Fitting a minibinder to a helix-turn-helix protein

How can one small protein cover a surface that is partly oily and partly polar? The target, a helix-turn-helix DNA binding domain protein, offers helices rich in nonpolar side chains alongside strands and loops dotted with charges. A binder has to bury the first kind of surface while finding partners for the second.

Target sequence: MSDRILDTIAAPIRECWGPDSPYEHVAMRIIAALKANRIALVELPEPTEAVTMQDCAGSGKPFKPGTLSRDGEVAKCPACGTNRYVRDDGSIEPHQVPVAAVVAGGEDNHG

Starting binder: SMSPKEFERKVEREGLSNMEIAKMGLRFLLEKAREKLRKKRSVSKKVRREFDRLARELKIQVDFAETDEDFEYALIILAAIIRLVKAA

Co-folded model of the target and the binder:
Amino acid sequence: MSDRILDTIAAPIRECWGPDSPYEHVAMRIIAALKANRIALVELPEPTEAVTMQDCAGSGKPFKPGTLSRDGEVAKCPACGTNRYVRDDGSIEPHQVPVAAVVAGGEDNHG
Amino acid sequence: SMSPKEFERKVEREGLSNMEIAKMGLRFLLEKAREKLRKKRSVSKKVRREFDRLARELKIQVDFAETDEDFEYALIILAAIIRLVKAA
Repeated sequence: MSDRILDTIAAPIRECWGPDSPYEHVAMRIIAALKANRIALVELPEPTEAVTMQDCAGSGKPFKPGTLSRDGEVAKCPACGTNRYVRDDGSIEPHQVPVAAVVAGGEDNHG
Repeated sequence: SMSPKEFERKVEREGLSNMEIAKMGLRFLLEKAREKLRKKRSVSKKVRREFDRLARELKIQVDFAETDEDFEYALIILAAIIRLVKAA
């Protein structure tokens, strides 16, 4: 069992609900399922003080080509690289990102 | 709202894929965080708005997650939500 994954999600759960909470079990189940699906969780950044949000530079920009979901509702933001709702004109809905998540999820300084 | 035992029974009953298990588990934990926040009585409007924004973001990230990076980001958002609720 990877201690990094355990610290990333299980520690906040333990701190929030206490050490006997069954929610740690659900977290471990998620991680086990992802590993079984060959999804590598190698670089989970520390969940720092993510209450600091800033506007994403990709807000209102055209979505990243080739990433539109099958239902046409979501695509990847060209700036932060995360899934966002897309307006009818193909623009990414205005959104904010945690500063740490921007660094972890593919840091690009695009204006 | 689902209990942890109901979560496990649904996994078994419906024969969920690993991807479906991961997504349902992320949604489950979000709902537990939401329930925890609702029970707190002195939560500022700023914190409630931040929770609602992160929760909406997590829902999008989970609903459309397919890649390693998608799930890594969803876990980051969920951890941020849980820490926000703990600190509230």

The starting binder, an 88-residue bundle of four helices, is our first lead, and every edit is made to the binder. All structures and effects here are computed predictions and may not match real binding.

1. This mutant changes V to L at position 11, G to S at 25, D to F at 68 and V to L at 85. Relative to the current lead, it is predicted to bind far worse. Every side chain grows, and no reliable complex emerges. Crowding is plausible, since the binder's G25 lies near target V26 and I30, and its D68 already rests on target I39.

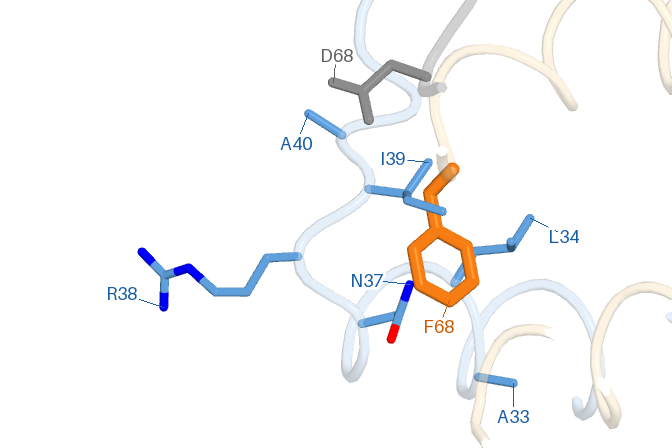
D to F at position 68, overlaid on the lead's pose near target L34, N37 and I39, with the old side chain gray, the new one orange and target residues blue. Throughout, dashed lines are the polar contacts of just the one model drawn; the text goes by what most predictions agree on, which may be fewer bonds.

2. My guess from the prediction is that R to W at position 56, with R to T at 83, greatly weakens binding. The binder's R56 has no consistent partner, but its R83 lies against target P12 and P47, which a short threonine may struggle to reach. The mutant's placement is too uncertain to check.

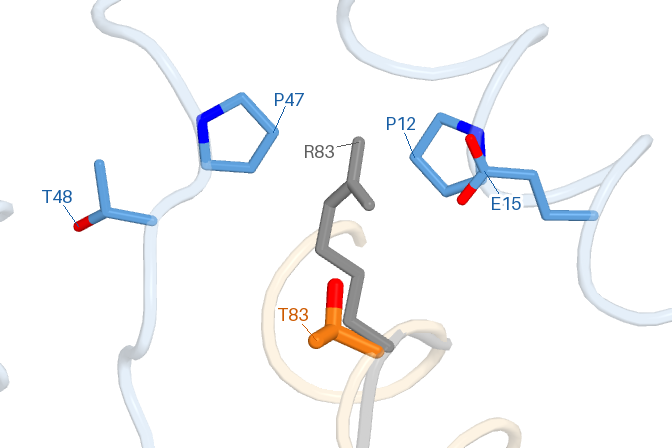
R to T at position 83, overlaid on the lead's pose near target P12, E15 and P47.

3. Under I to L at position 60 and D to T at 68, predicted affinity holds roughly steady. The leucine keeps target Y85 and adds R84, while the threonine keeps target I39 and adds L41. Extra touches need not mean a better design, and the lead stays.

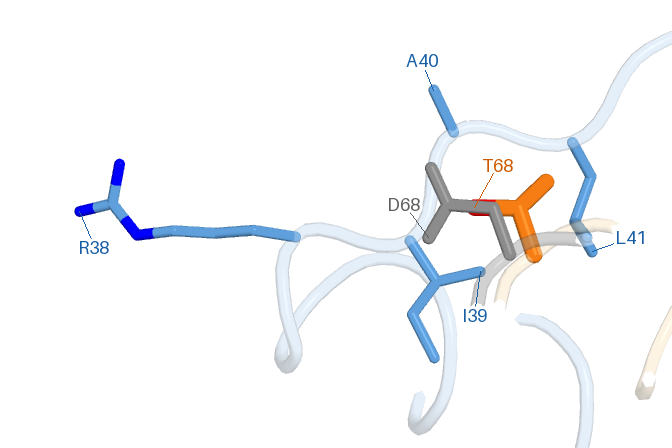
D to T at position 68, beside target I39, A40 and L41.

4. Changing L to A at position 26 and K to L at 36 is expected to make binding far worse. The model finds no dependable pose. Alanine shortens the side chain covering target I30, and leucine lacks the amine with which lysine can hydrogen-bond to the backbone of target C16. Either loss could matter.

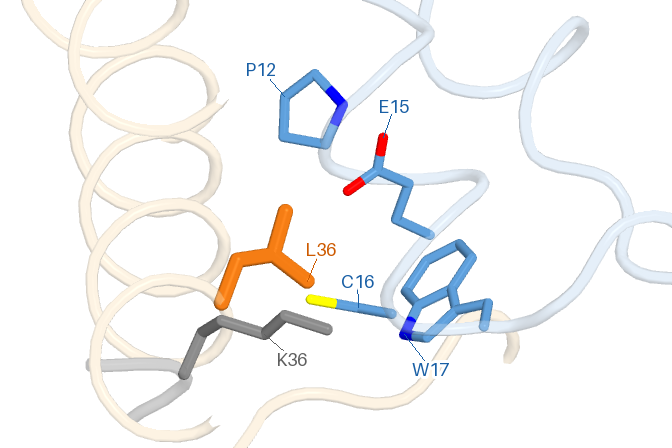
K to L at position 36, beside target C16 and W17.

5. Next come P to N at position 4, F to Y at 28, L to K at 78 and L to P at 84. I expect sharply weaker binding, with no trustworthy pose. The first three add polarity where the binder meets target P22, Y23, V26 and I9, and the new proline may disrupt helix 4.

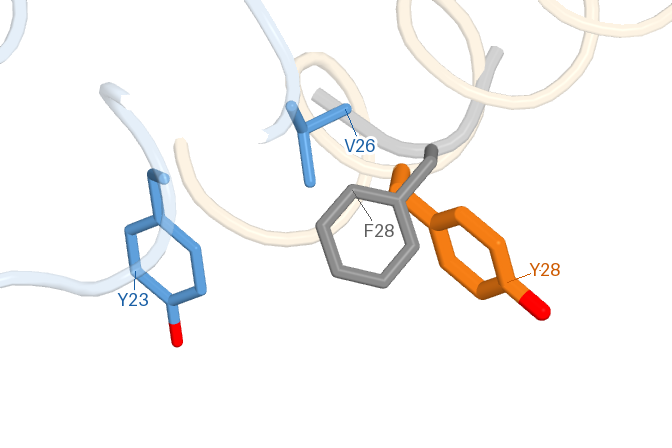
F to Y at position 28, overlaid on the lead's pose near target Y23 and V26.

6. Under A to L at position 22 and G to I at 25, predicted affinity plunges, and the complex is left undefined. These small helix 2 residues face target L34, V26 and I30. Oily replacements suit those neighbors chemically, but there may be no room for them.

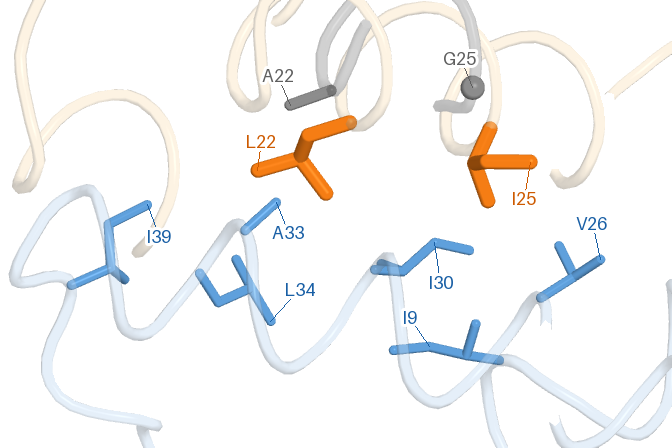
A to L at position 22 and G to I at 25, near target V26, I30 and L34.

7. With R to D at position 53 and Y to F at 73, the binder is predicted to bind far worse, without a convincing pose. Its R53 lies on target M53 and hydrogen-bonds to Q96, a reach aspartate probably cannot match. Its Y73, beside target T82, also loses a hydroxyl, so the cause is unresolved.

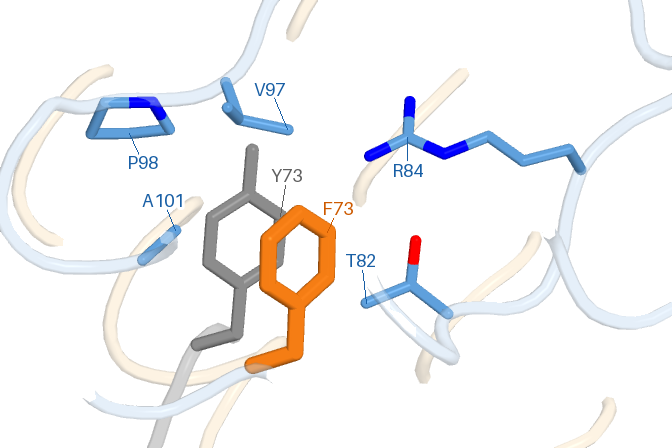
Y to F at position 73, near target T82, R84 and P98.

8. My guess is that E to I at position 72, with Y to Q at 73, leaves binding about unchanged, as modelled. The isoleucine retains target L44 but loses L41, and the glutamine still meets target T82. An aromatic ring at 73 seems dispensable in this pairing. Neither edit is kept.

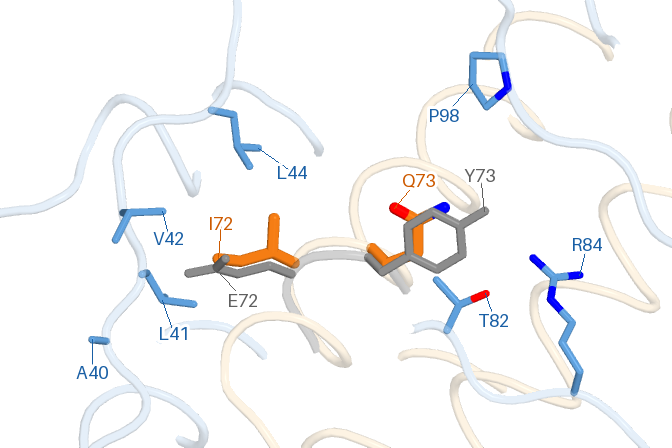
E to I at position 72 and Y to Q at 73, near target L41, L44 and T82.

9. Under E to D at position 8 and F to Y at 64, predicted affinity goes up. The aspartate preserves the hydrogen bond to target H25 and the salt bridge to R29. The tyrosine keeps its hold on target V74 and N83, reaches S69 and hydrogen-bonds to D71. Pairing a hydroxyl with that acid is an appealing explanation, though untested alone. Both edits enter the lead.

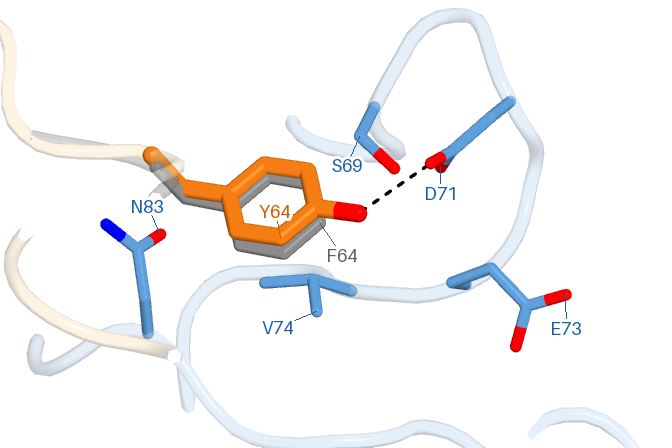
F to Y at position 64, among target S69, D71, V74 and N83.

10. Relative to the current lead, the mutant with L to A at position 29 and D to S at 70 is expected to bind far worse. No pose is reliable. Alanine is too short to replace a leucine nestled among target I13, Y23, V26 and A27, and neutral serine cannot make the salt bridge to target K76.

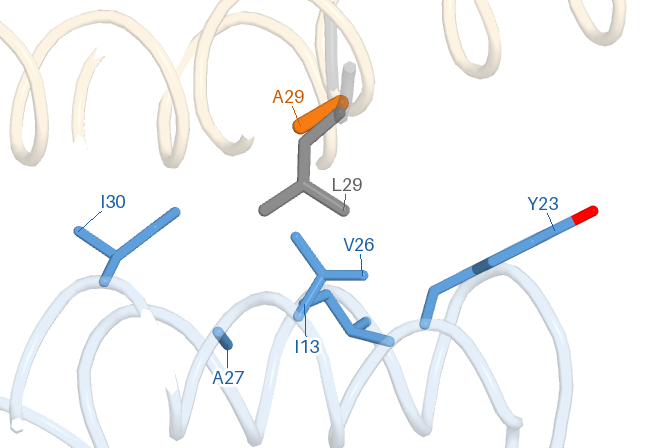
L to A at position 29, overlaid on the lead's pose near target I13, Y23, V26 and A27.

11. I expect L to E at position 78, with R to I at 83, to weaken binding severely. The binder shifts. Position 78 loses target I9, an unwelcoming neighbor for a charge, and position 83 trades target P12 for L44. The binder's L26 also comes off target I30.

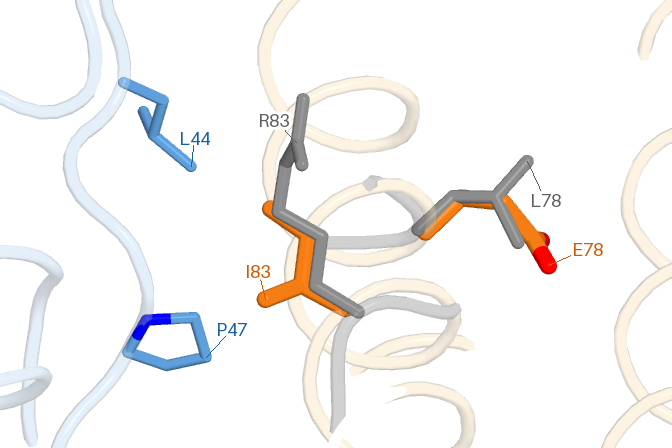
R to I at position 83 and L to E at 78, with the old binder overlaid on the new pose near target L44 and P47.

12. Under K to H at position 36 and D to I at 70, predicted affinity goes down. Histidine stays against target C16 and W17, but hydrogen-bonds to W17 in place of the C16 backbone. Isoleucine touches target T82 and forfeits the K76 salt bridge. The new contacts apparently fail to repay the old.

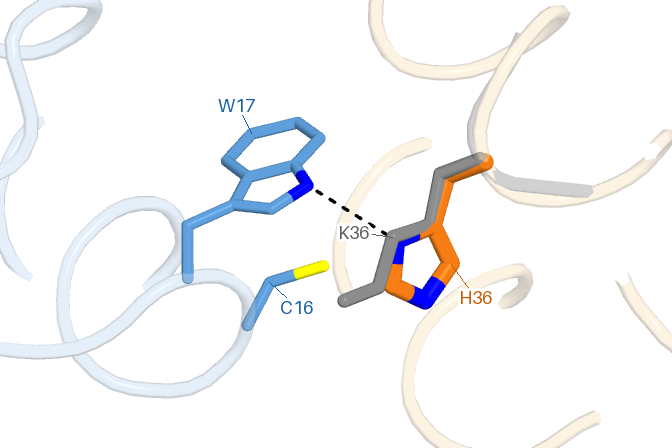
K to H at position 36, beside target C16 and W17.

13. With I to L at position 60 and E to H at 69, the binder is predicted to bind better. Leucine keeps target Y85 and exchanges N83 for V74. Histidine reaches target G81, where glutamate had no lasting contact. The same leucine appeared in the neutral mutant 3, which hints at the histidine, although the backgrounds differ. Both edits carry forward.

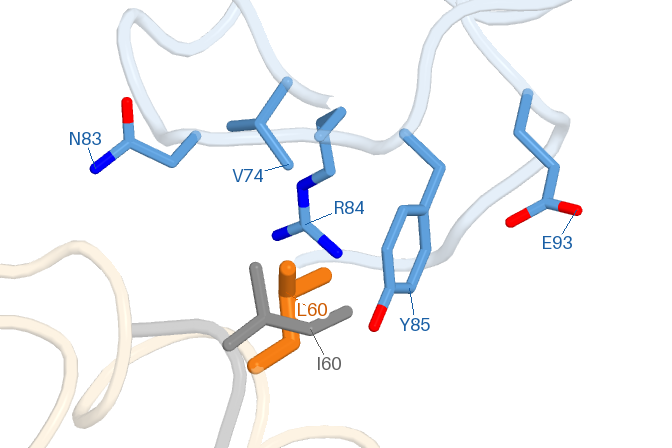
I to L at position 60, near target V74, N83 and Y85.

14. My guess from the prediction is that A to I at position 22, with Q to N at 61, weakens binding. Isoleucine adds target A33 to its L34 contact, and asparagine keeps the hydrogen bond to target N83's backbone. The binder's L75 loses target I31, but the contacts offer no clear explanation.

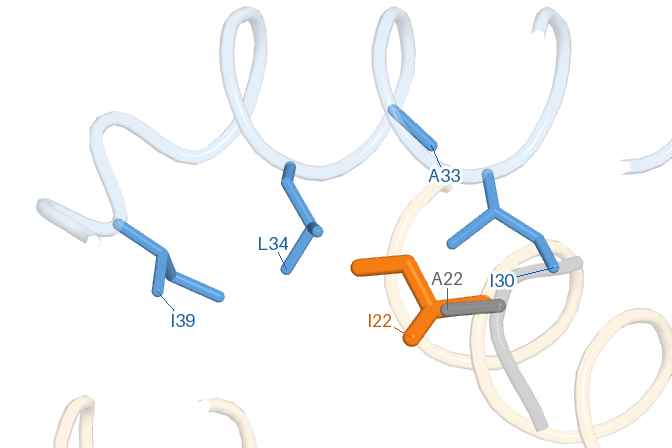
A to I at position 22, near target I30, A33 and L34.

15. Under I to V at position 21 and I to A at 82, predicted affinity falls. Valine still touches target A33. Alanine retains target P12 but gives up I13, C16 and W17, so an underfilled nonpolar patch is the likelier cause.

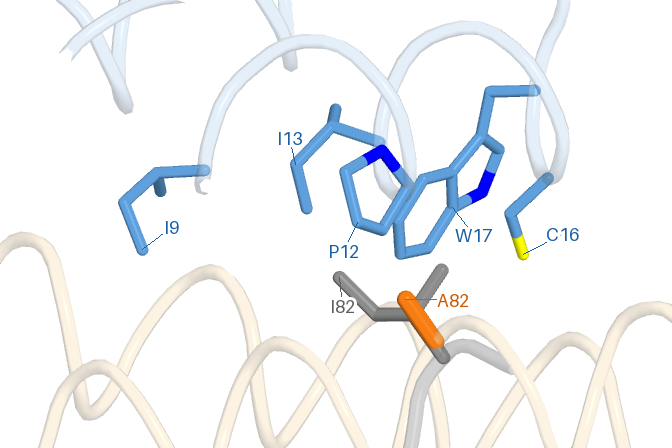
I to A at position 82, facing target P12, I13, C16 and W17.

16. Relative to the current lead, D to W at position 8 with R to I at 83 is predicted to bind far worse. The pose moves. Tryptophan lies on target H25, V26 and R29 without the aspartate's polar bonds. Isoleucine loses the arginine's salt bridge to target E15 and hydrogen bond to the P47 backbone. Nonpolar contact seems a poor substitute for these charge pairs.

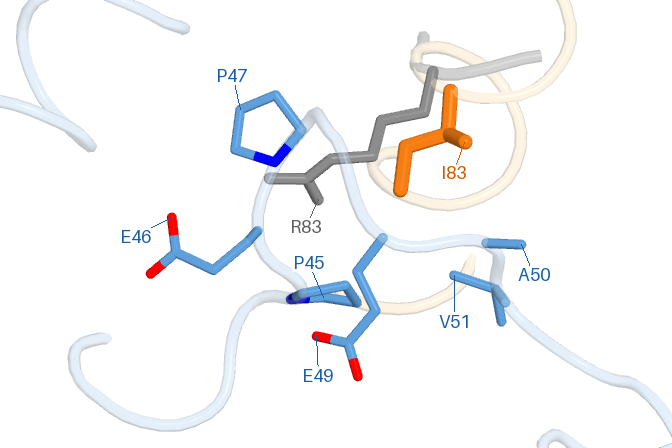
R to I at position 83, with the old binder overlaid on the new pose near target P47 and E49.

17. This mutant changes E to D at position 57, D to A at 68, L to I at 75 and A to I at 80. I expect stronger binding. D57 preserves the salt bridge to target R84, while A68 only grazes the loop around target A40. I75 keeps target I9 and L44, gaining T8 but losing I31 and L41. I80 newly reaches target V51, a plausible nonpolar gain, though no edit is isolated. All four join the lead.

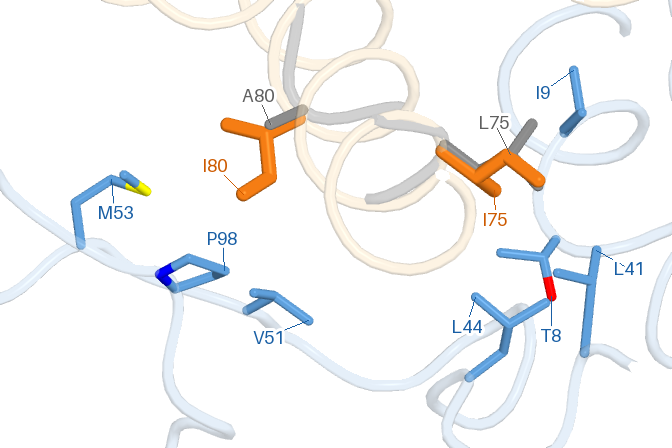
L to I at position 75 and A to I at 80, near target T8, I9, L44 and V51.

18. Under A to V at position 33 and F to P at 71, predicted affinity drops steeply. Valine picks up target P12, but proline loses the phenyl ring's contact with target L34 and may distort helix 4. The binder's K36 also loses its hydrogen bond to target C16.

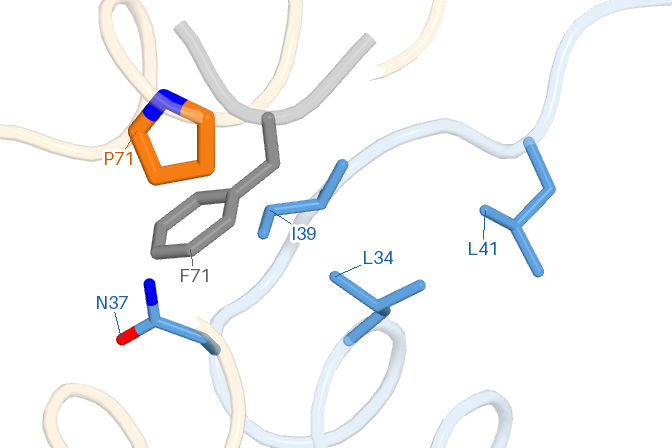
F to P at position 71, near target L34 and I39.

19. With F to M at position 7 and I to W at 82, predicted binding is far worse. Methionine keeps target V26 but loses R29. Tryptophan touches the same residues as isoleucine, yet the binder's K32 leaves target W17, and its H69 and Y73 lose hydrogen bonds to the target backbone. The larger ring may be nudging the partners apart.

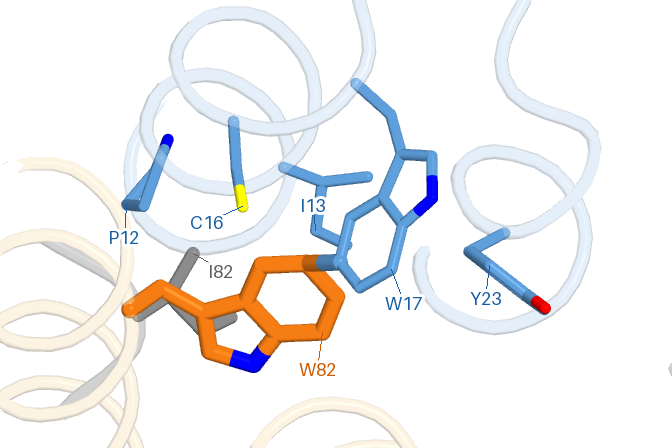
I to W at position 82, among target P12, I13, C16 and W17.

The best design overall is mutant 17, which also carries the edits of mutants 9 and 13. Its modelled interface is confident, and it is predicted to bind far better than the starting binder.

Final binder: SMSPKEFDRKVEREGLSNMEIAKMGLRFLLEKAREKLRKKRSVSKKVRREFDRLARDLKLQVDYAETAHDFEYAIIILAIIIRLVKAA

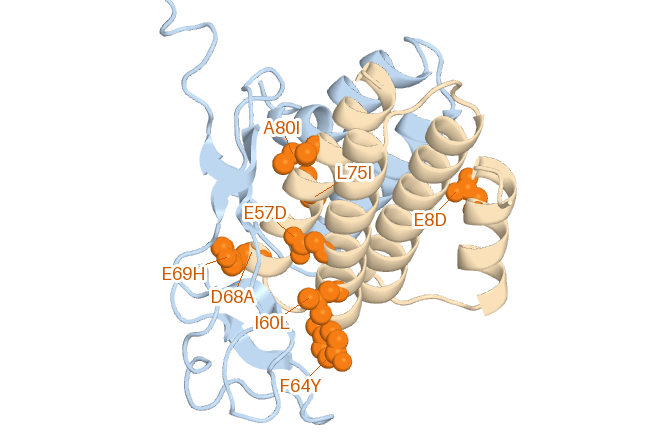
The final complex, with the target pale blue, the binder pale orange and side chains that differ from the start as orange spheres.

So what does this target want? Because edits came in groups, each preference is an inference. On the target's helices, the predictions favor well-fitted nonpolar side chains: binder F7, L26, F28 and L29 over the face bearing V26 and I30, F71 against L34, and a medium-sized I82 against P12, I13, C16 and W17. Binder positions 22 and 25 seem best kept small.

Around that core, the predictions favor matched charges: binder D8 with target R29, D57 with R84, D70 with K76 and R83 with E15, plus binder K36 bonding to the C16 backbone. Along the strands and loops, they favor binder Y64 bonding to target D71, H69 beside G81 and I80 on V51.

The changes to avoid, going by these models, are trading charge pairs for oily contacts, shrinking or overfilling the core, placing a charge against target I9 and putting proline into helix 4.